Engineer: The target is a nucleotidyltransferase domain protein from Methanomassiliicoccaceae: MPSAKKKIYSIGELKEIVAPVAERYGVAKVYLFGSVARGDYDENSDYDFCIEPGRIQDLLALSGFFQDLRYAVGREIDLVDTKSLKPDFLNAVLSEGVIVYEE

The starting minibinder is: MTRYEMLREFIRELIEALRKAPPEETLGVIEFAEKQLQPAIKHQGFDRETVAALERAIREIRRPPHTAERVIRILQRLIEAVARIDAQ

The predicted pose of the binder on its target:
Amino acid sequence: MPSAKKKIYSIGELKEIVAPVAERYGVAKVYLFGSVARGDYDENSDYDFCIEPGRIQDLLALSGFFQDLRYAVGREIDLVDTKSLKPDFLNAVLSEGVIVYEE
Amino acid sequence: MTRYEMLREFIRELIEALRKAPPEETLGVIEFAEKQLQPAIKHQGFDRETVAALERAIREIRRPPHTAERVIRILQRLIEAVARIDAQ
Repeated sequence: MPSAKKKIYSIGELKEIVAPVAERYGVAKVYLFGSVARGDYDENSDYDFCIEPGRIQDLLALSGFFQDLRYAVGREIDLVDTKSLKPDFLNAVLSEGVIVYEE
Repeated sequence: MTRYEMLREFIRELIEALRKAPPEETLGVIEFAEKQLQPAIKHQGFDRETVAALERAIREIRRPPHTAERVIRILQRLIEAVARIDAQ
């Protein structure tokens, strides 16, 4: 079961937490975006992650990554891949997001 | 491929994940499916009618019973709704 909601981690801490999960699933890259990346989050904020899937080939595998990442960060997350974003929003994520994992 | 076709294909992939899920993973995949519809609302810039269809599907998925069969039917109806909106 997920543990109680944890405080928002720093970017450096997130990099350490995300890496083993991303490596386990073969994800190519993880971006953090949204309020946490901007620094304007509050105690109720979720993490927003965008990924380049790498070796993840279907949504069953992506569901596994989602569950493990959510458990590892101790909070609710949004998770999208780069292919699912409207181009102007994708450009914002790629230009303004923070890379927290890269293989 | 259009955004509406991409959305329908994504929903078909969610259905496939539900069909393939082992019994012990079914609830997790249902929760994942419900959660994945939210980014489509937030980040894709769909029209109000498509957003309303997505929000309705999310509300229906949240209601028990939480079975793969029921959620698949909800997602199939969502595909049909998106197809109708796209055809307008």

Analyst: Every structure and outcome here is a computed prediction, untested by experiment.

Engineer: Binder V29, in helix 2, only grazes target L60 and S63. Does V to T at position 29 make a stronger partner?

Analyst: No, a predicted equivalent, so the starting design stays. Threonine is about valine's size, and its hydroxyl gains no hydrogen bond here, though the side chain now brushes target Q67 too.

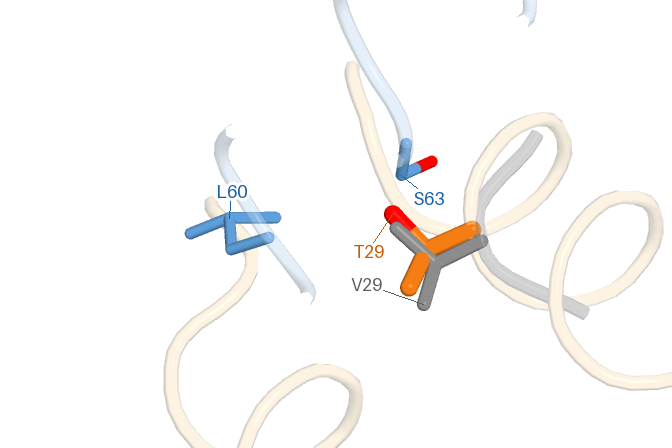
V to T at position 29 near L60 and S63, with the old side chain gray, the new one orange and target residues blue. The close-ups each come from a single predicted structure, whose polar contacts are dashed; some don't hold up in repeat predictions, and the text doesn't count them.

Engineer: In binder helix 1, M6 skims target K83, and A17 packs against target L59 and L60. Should I expect M to F at position 6 with A to E at position 17 to change binding?

Analyst: Yes, greatly for the worse, with no reliable complex predicted. A charge against two leucines is a plausible cause, but the swaps came together.

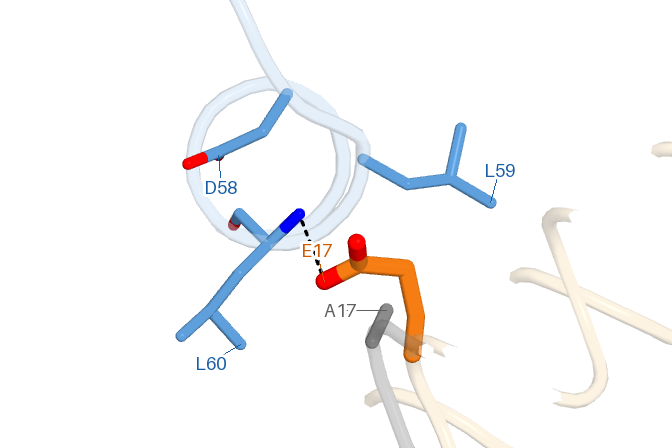
A to E at position 17, with target D58, L59 and L60.

Engineer: Binder Q36 hydrogen-bonds to the backbone of target L79. Is binding better after Q to N at position 36?

Analyst: It's predicted to be worse. The hydrogen bond disappears, probably because asparagine holds the same amide on a side chain one carbon shorter.

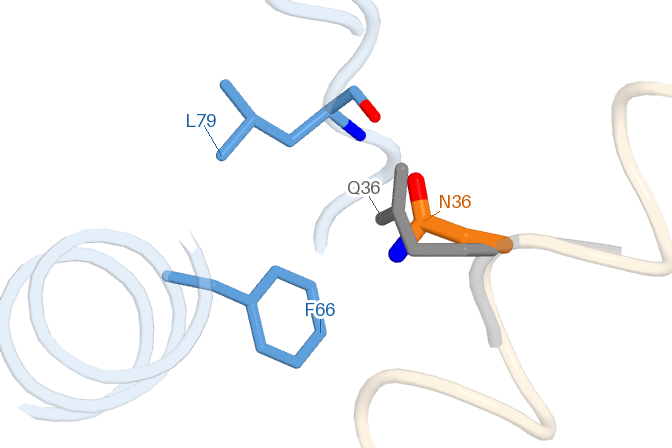
Q to N at position 36, with target F66 and L79.

Engineer: Binder E13, like A17, rests on target L59. Would E to S at position 13 plus A to L at position 17 be preferred?

Analyst: No, the starting design is predicted to bind far better, and the mutant finds no dependable placement. Leucine suits a greasy patch but may be too bulky here, while serine may lose the packing at 13.

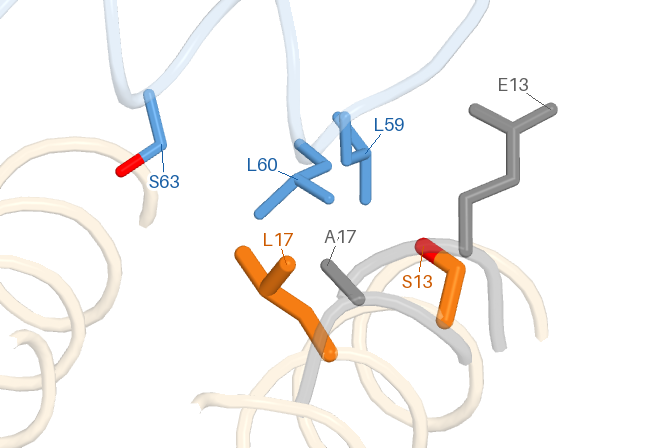
A to L at position 17 and E to S at position 13, with target L59, L60 and S63.

Engineer: Binder G28's backbone hydrogen-bonds to target Q67, while binder E31 and K42 form salt bridges with target R70 and D78. Take A to P at position 17, G to R at position 28, E to D at position 31 and K to F at position 42. Is binding tightened or loosened?

Analyst: Greatly loosened, by the look of the prediction, which gives no trustworthy complex. Proline could distort helix 1, arginine could crowd the interface, and phenylalanine cannot form a salt bridge. I can't separate their effects.

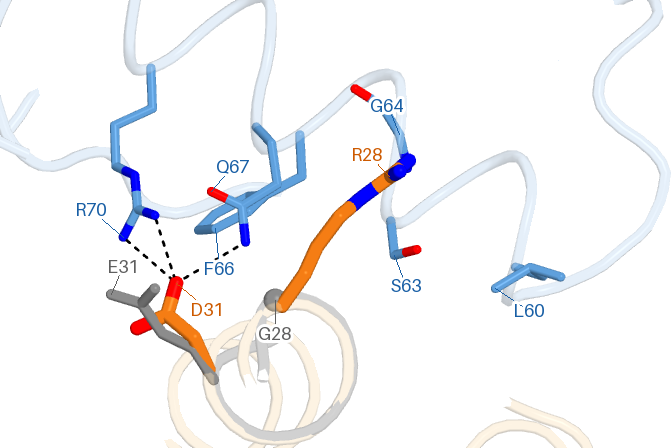
G to R at position 28 and E to D at position 31, with target residues including S63, Q67 and R70.

Engineer: Binder H43 packs against target F89. I'm deciding whether to order H to Y at position 43. Does it bind better or worse?

Analyst: Better; predicted binding improves, and this becomes the best design so far. Tyrosine contacts target F33, V80, L85 and F89 and hydrogen-bonds to D78. Its larger ring seems to fill a hydrophobic pocket, with the hydroxyl suiting the acidic rim.

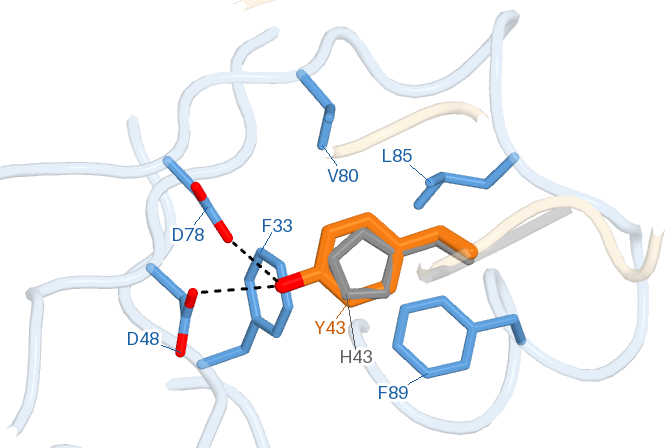
H to Y at position 43, with target F33, D48, D78, V80, L85 and F89.

Engineer: With Y43 in that pocket, does Y to M at position 43 give the target a stronger partner?

Analyst: No, a weaker one in the prediction. Methionine keeps target F33 and F89 but loses V80, L85 and the bond to D78, so hydrophobicity alone seems insufficient.

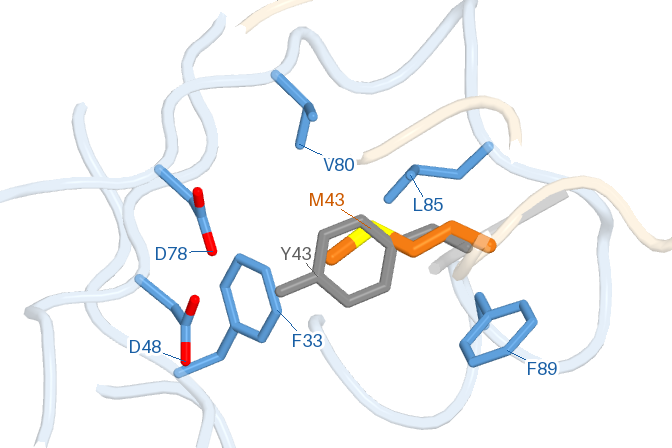
Y to M at position 43, with target residues including F33, D78 and F89.

Engineer: Binder K20 forms a salt bridge with target D58, and binder F32 lies against target L62, S63 and F66. Would K to Y at position 20 with F to M at position 32 leave binding intact?

Analyst: No, predicted binding falls sharply. Y20 makes no lasting contact, and M32 packs only against target L59 and S63. Binder F10 and E13 also lose L59, and A17 loses L60, suggesting that helix 1 shifts.

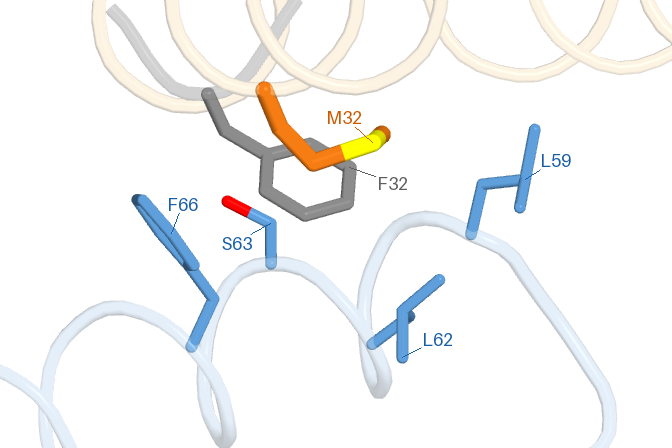
F to M at position 32, with target L59, L62, S63 and F66.

Engineer: Is binding better after F to M at position 32 alone, against that L62, S63 and F66 patch?

Analyst: No, it's predicted to be much worse, so this swap is damaging by itself. Methionine retains those neighbours, yet the same helix 1 contacts vanish. The rigid ring may help seat both helices.

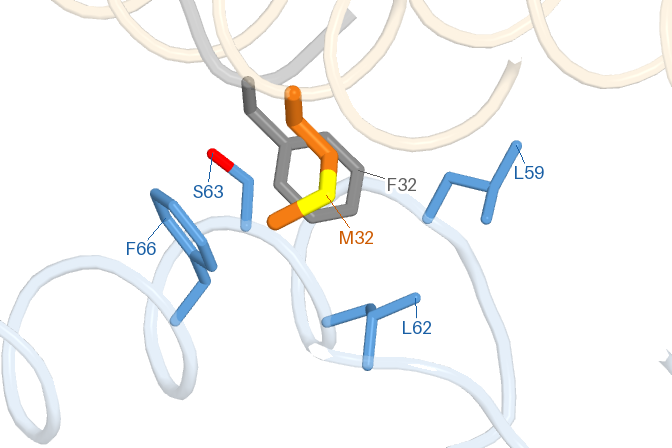
F to M at position 32, with target L59, L62, S63 and F66.

Engineer: Binder L14 also touches target L59. Would L to N at position 14 be preferred?

Analyst: No, the best design so far has much better predicted binding. Asparagine still reaches L59, but a polar amide is probably a poor match for leucine. Binder K20 also loses its bridge to target D58.

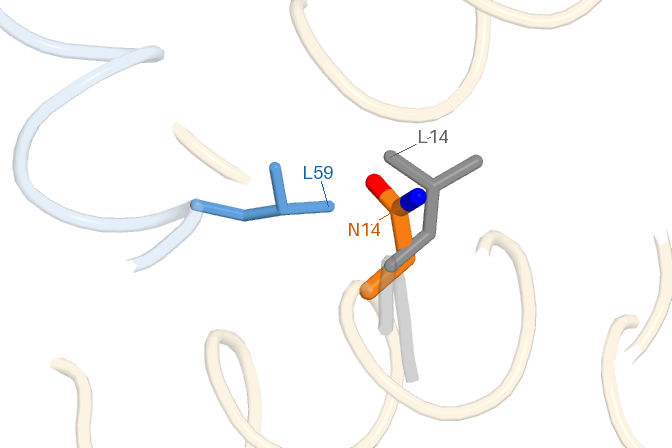
L to N at position 14, with target L59.

Engineer: Binder A21, in a loop, grazes target L60, and Y43 occupies its pocket. With A to G at position 21 and Y to W at position 43, is binding tightened or loosened?

Analyst: Much loosened, going by the prediction. G21 still grazes L60. Tryptophan packs against target F33, D48, D78, V80 and F89 but loses L85 and the hydrogen bond to D78. It may be oversized, or glycine may make the loop too flexible.

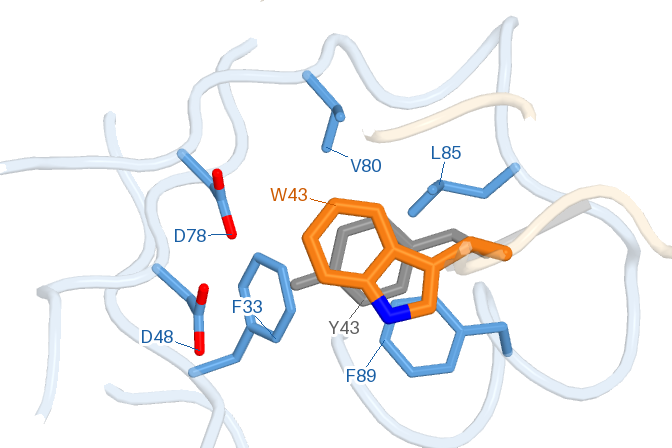
Y to W at position 43, with target residues including D48, D78 and L85.

Engineer: Binder E25, like A21, has only a glancing contact with target L60. If I order A to L at position 21 with E to M at position 25, is binding better or worse?

Analyst: Far worse, with no credible complex predicted. Hydrophobic residues beside L60 look reasonable, and there are no reliable contacts to explain the loss.

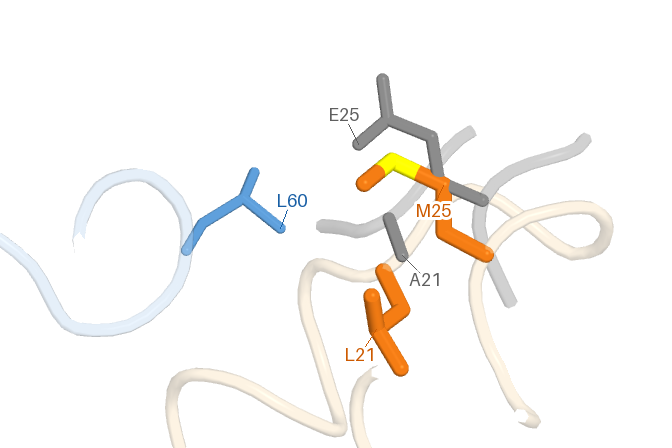
A to L at position 21 and E to M at position 25, with target L60.

Engineer: Binder E31 pairs with target R70 but sits near target E76, a like charge. Do E to R at position 25, beside L60, and E to D at position 31 make a stronger partner?

Analyst: Yes, a stronger predicted partner, and both carry forward. R25 packs against target L60 and hydrogen-bonds to its backbone and to S63. The shorter D31 keeps R70 without the close approach to E76. Either could explain the gain, which comes despite binder K35 losing its bridge to E76 and nearing R70.

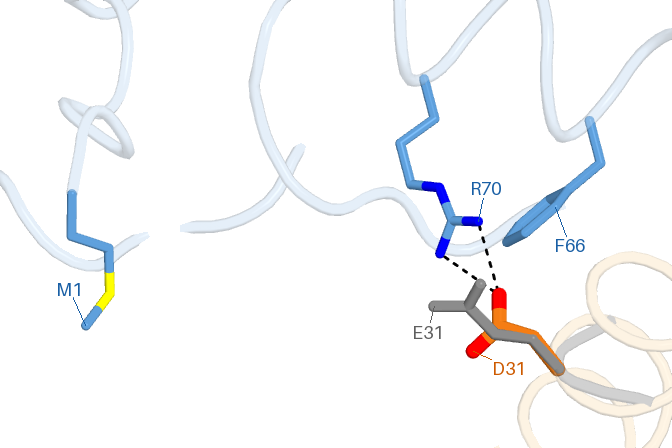
E to D at position 31, with target M1, F66 and R70.

Engineer: Binder R3 skims target K86, and binder E49, in helix 3, makes no regular contact. Should R to D at position 3 with E to P at position 49 change binding?

Analyst: They leave predicted binding intact, and neither is kept. P49 stays out of contact. D3 gains a salt bridge with K86, perhaps too exposed to water to add much.

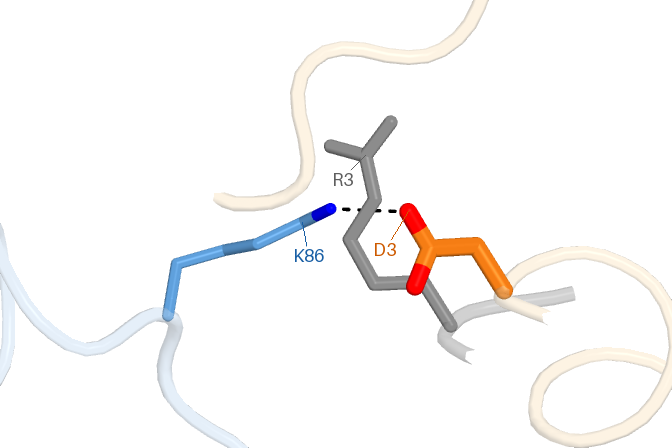
R to D at position 3, with target K86.

Engineer: Binder A17 sits against target L59 and L60, and D31 pairs with R70. Is binding better after A to H at position 17 and D to G at position 31?

Analyst: No, predicted binding is far worse. Histidine keeps both leucines and hydrogen-bonds to target S63, but binder E13 loses L59, K20 loses D58, and R25 loses its bond to L60. The ring may wedge the surfaces apart. Glycine also gives up R70, so the cause is uncertain.

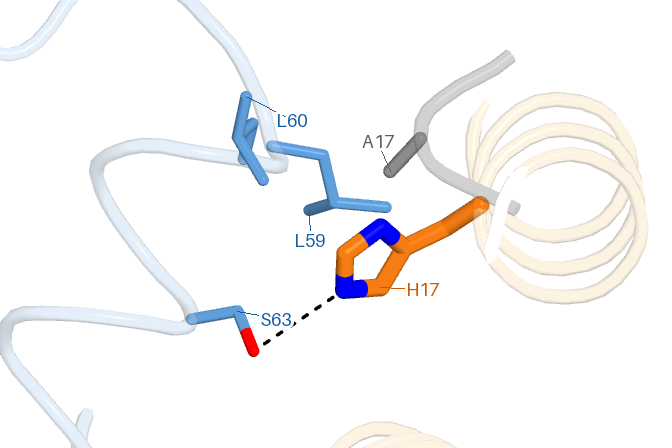
A to H at position 17, with target L59, L60 and S63.

Engineer: Binder V29 now brushes target L60, S63 and Q67. Would V to T at position 29 be preferred in this background?

Analyst: No; neither is predicted to bind better, so valine stays. Threonine hydrogen-bonds to S63 and Q67, while binder R25 trades its bonds with L60 and S63 for target Y25 and D68. Binder K20 loses D58. Gains and losses may cancel.

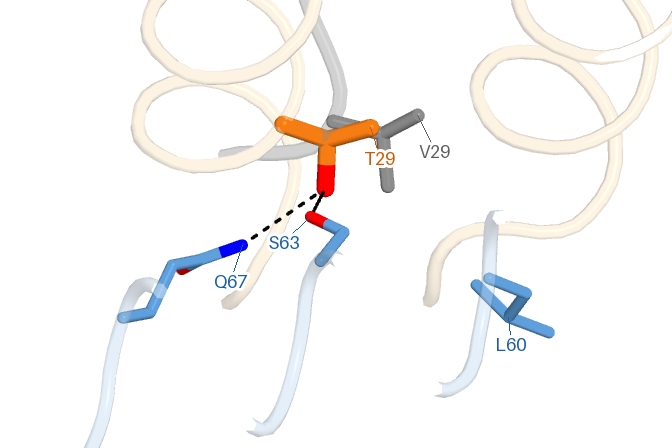
V to T at position 29, with target L60, S63 and Q67.

Engineer: Binder E13 rests on target L59, and K20 pairs with D58. With E to K at position 13 and K to H at position 20, is binding tightened or loosened?

Analyst: Seemingly neither in the prediction, so the design stays. Lysine still packs against L59, suggesting that the carbon chain matters more than the charge. H20 only grazes target L60, so the D58 bridge looks dispensable.

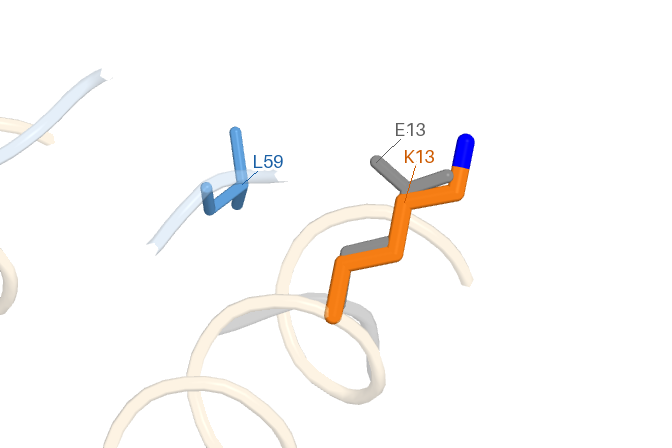
E to K at position 13, with target L59.

Engineer: Binder F10 contacts target L59, V29 skims L60, S63 and Q67, and P39 contacts V80. Binder V82, in helix 4, has no stable target contact. Suppose I order F to Y at position 10, V to T at position 29, P to A at position 39 and V to I at position 82. Better or worse?

Analyst: Better; predicted binding improves, and all four carry forward. Y10 keeps L59, T29 bonds to S63 and Q67, and binder R25 again switches to target Y25 and D68. Binder D31 now also packs against R70. A39 only grazes V80, and I82 stays out of contact. Threonine alone was neutral, so the other swaps probably contribute. Removing proline might steady helix 2, but that isn't isolated.

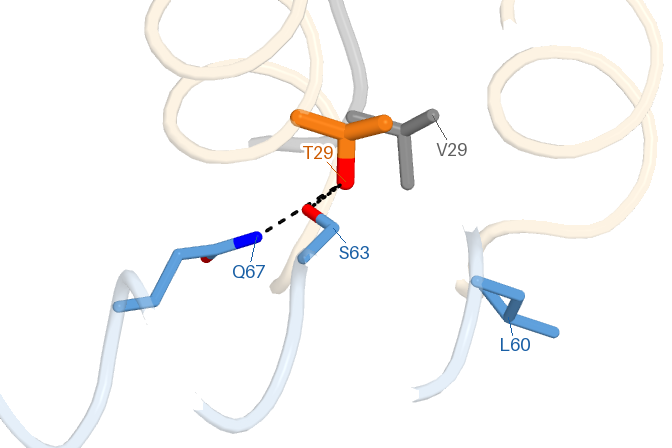
V to T at position 29, with target L60, S63 and Q67.

Engineer: Binder T29 hydrogen-bonds to target S63 and Q67. Does T to Y at position 29 make a stronger partner?

Analyst: No, a far weaker one in the prediction. Tyrosine packs against L60, S63 and Q67 and bonds to L60's backbone, but threonine's bonds go. Binder R25 loses target Y25, and D31 loses its packing against R70. With valine and threonine both tolerated, bulk is the likely problem.

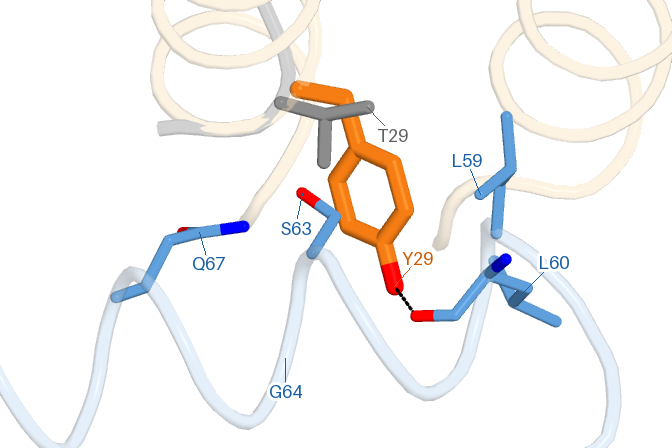
T to Y at position 29, with target residues including L60, S63 and Q67.

Engineer: Which design is best overall?

Analyst: The one carrying Y10, R25, T29, D31, A39, Y43 and I82, with a confidently modelled interface and far better predicted binding than the start: MTRYEMLREYIRELIEALRKAPPERTLGTIDFAEKQLQAAIKYQGFDRETVAALERAIREIRRPPHTAERVIRILQRLIEAIARIDAQ

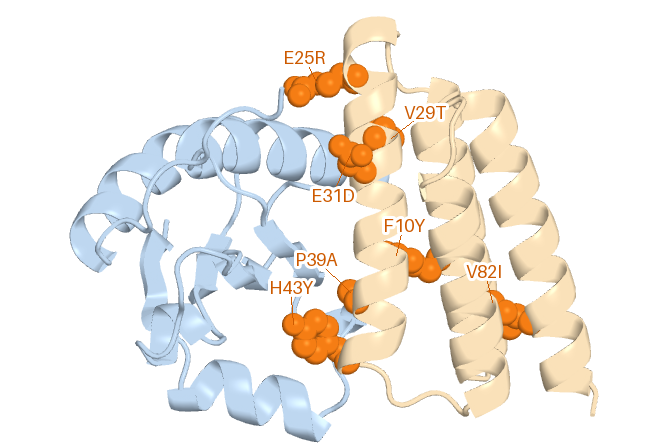
The final complex, with the target pale blue, the binder pale orange and side chains that differ from the start as orange spheres.

Engineer: What does this target want from a binder?

Analyst: The predictions favor aromatic anchors on helix 2: phenylalanine at 32 against target L62, S63 and F66, and tyrosine at 43 among F33, V80, L85 and F89. Helix 1 should cover target L59 with an aromatic ring at 10, a long side chain at 13, leucine at 14 and probably alanine at 17, although every replacement there came with other swaps.

Around these, they favor glutamine at 36 to reach target L79's backbone and a compact residue at 29. Arginine at 25, near target D68, and aspartate at 31, facing R70, helped as a pair. Binder K35 and K42 meet the acidic patch at target D46 and D78, though neither was tested alone.

They argue against methionine at either anchor, a polar residue at 14, a shorter side chain at 36, and bulk at 29 or probably 17. The salt bridges from positions 3 and 20 appear to matter little.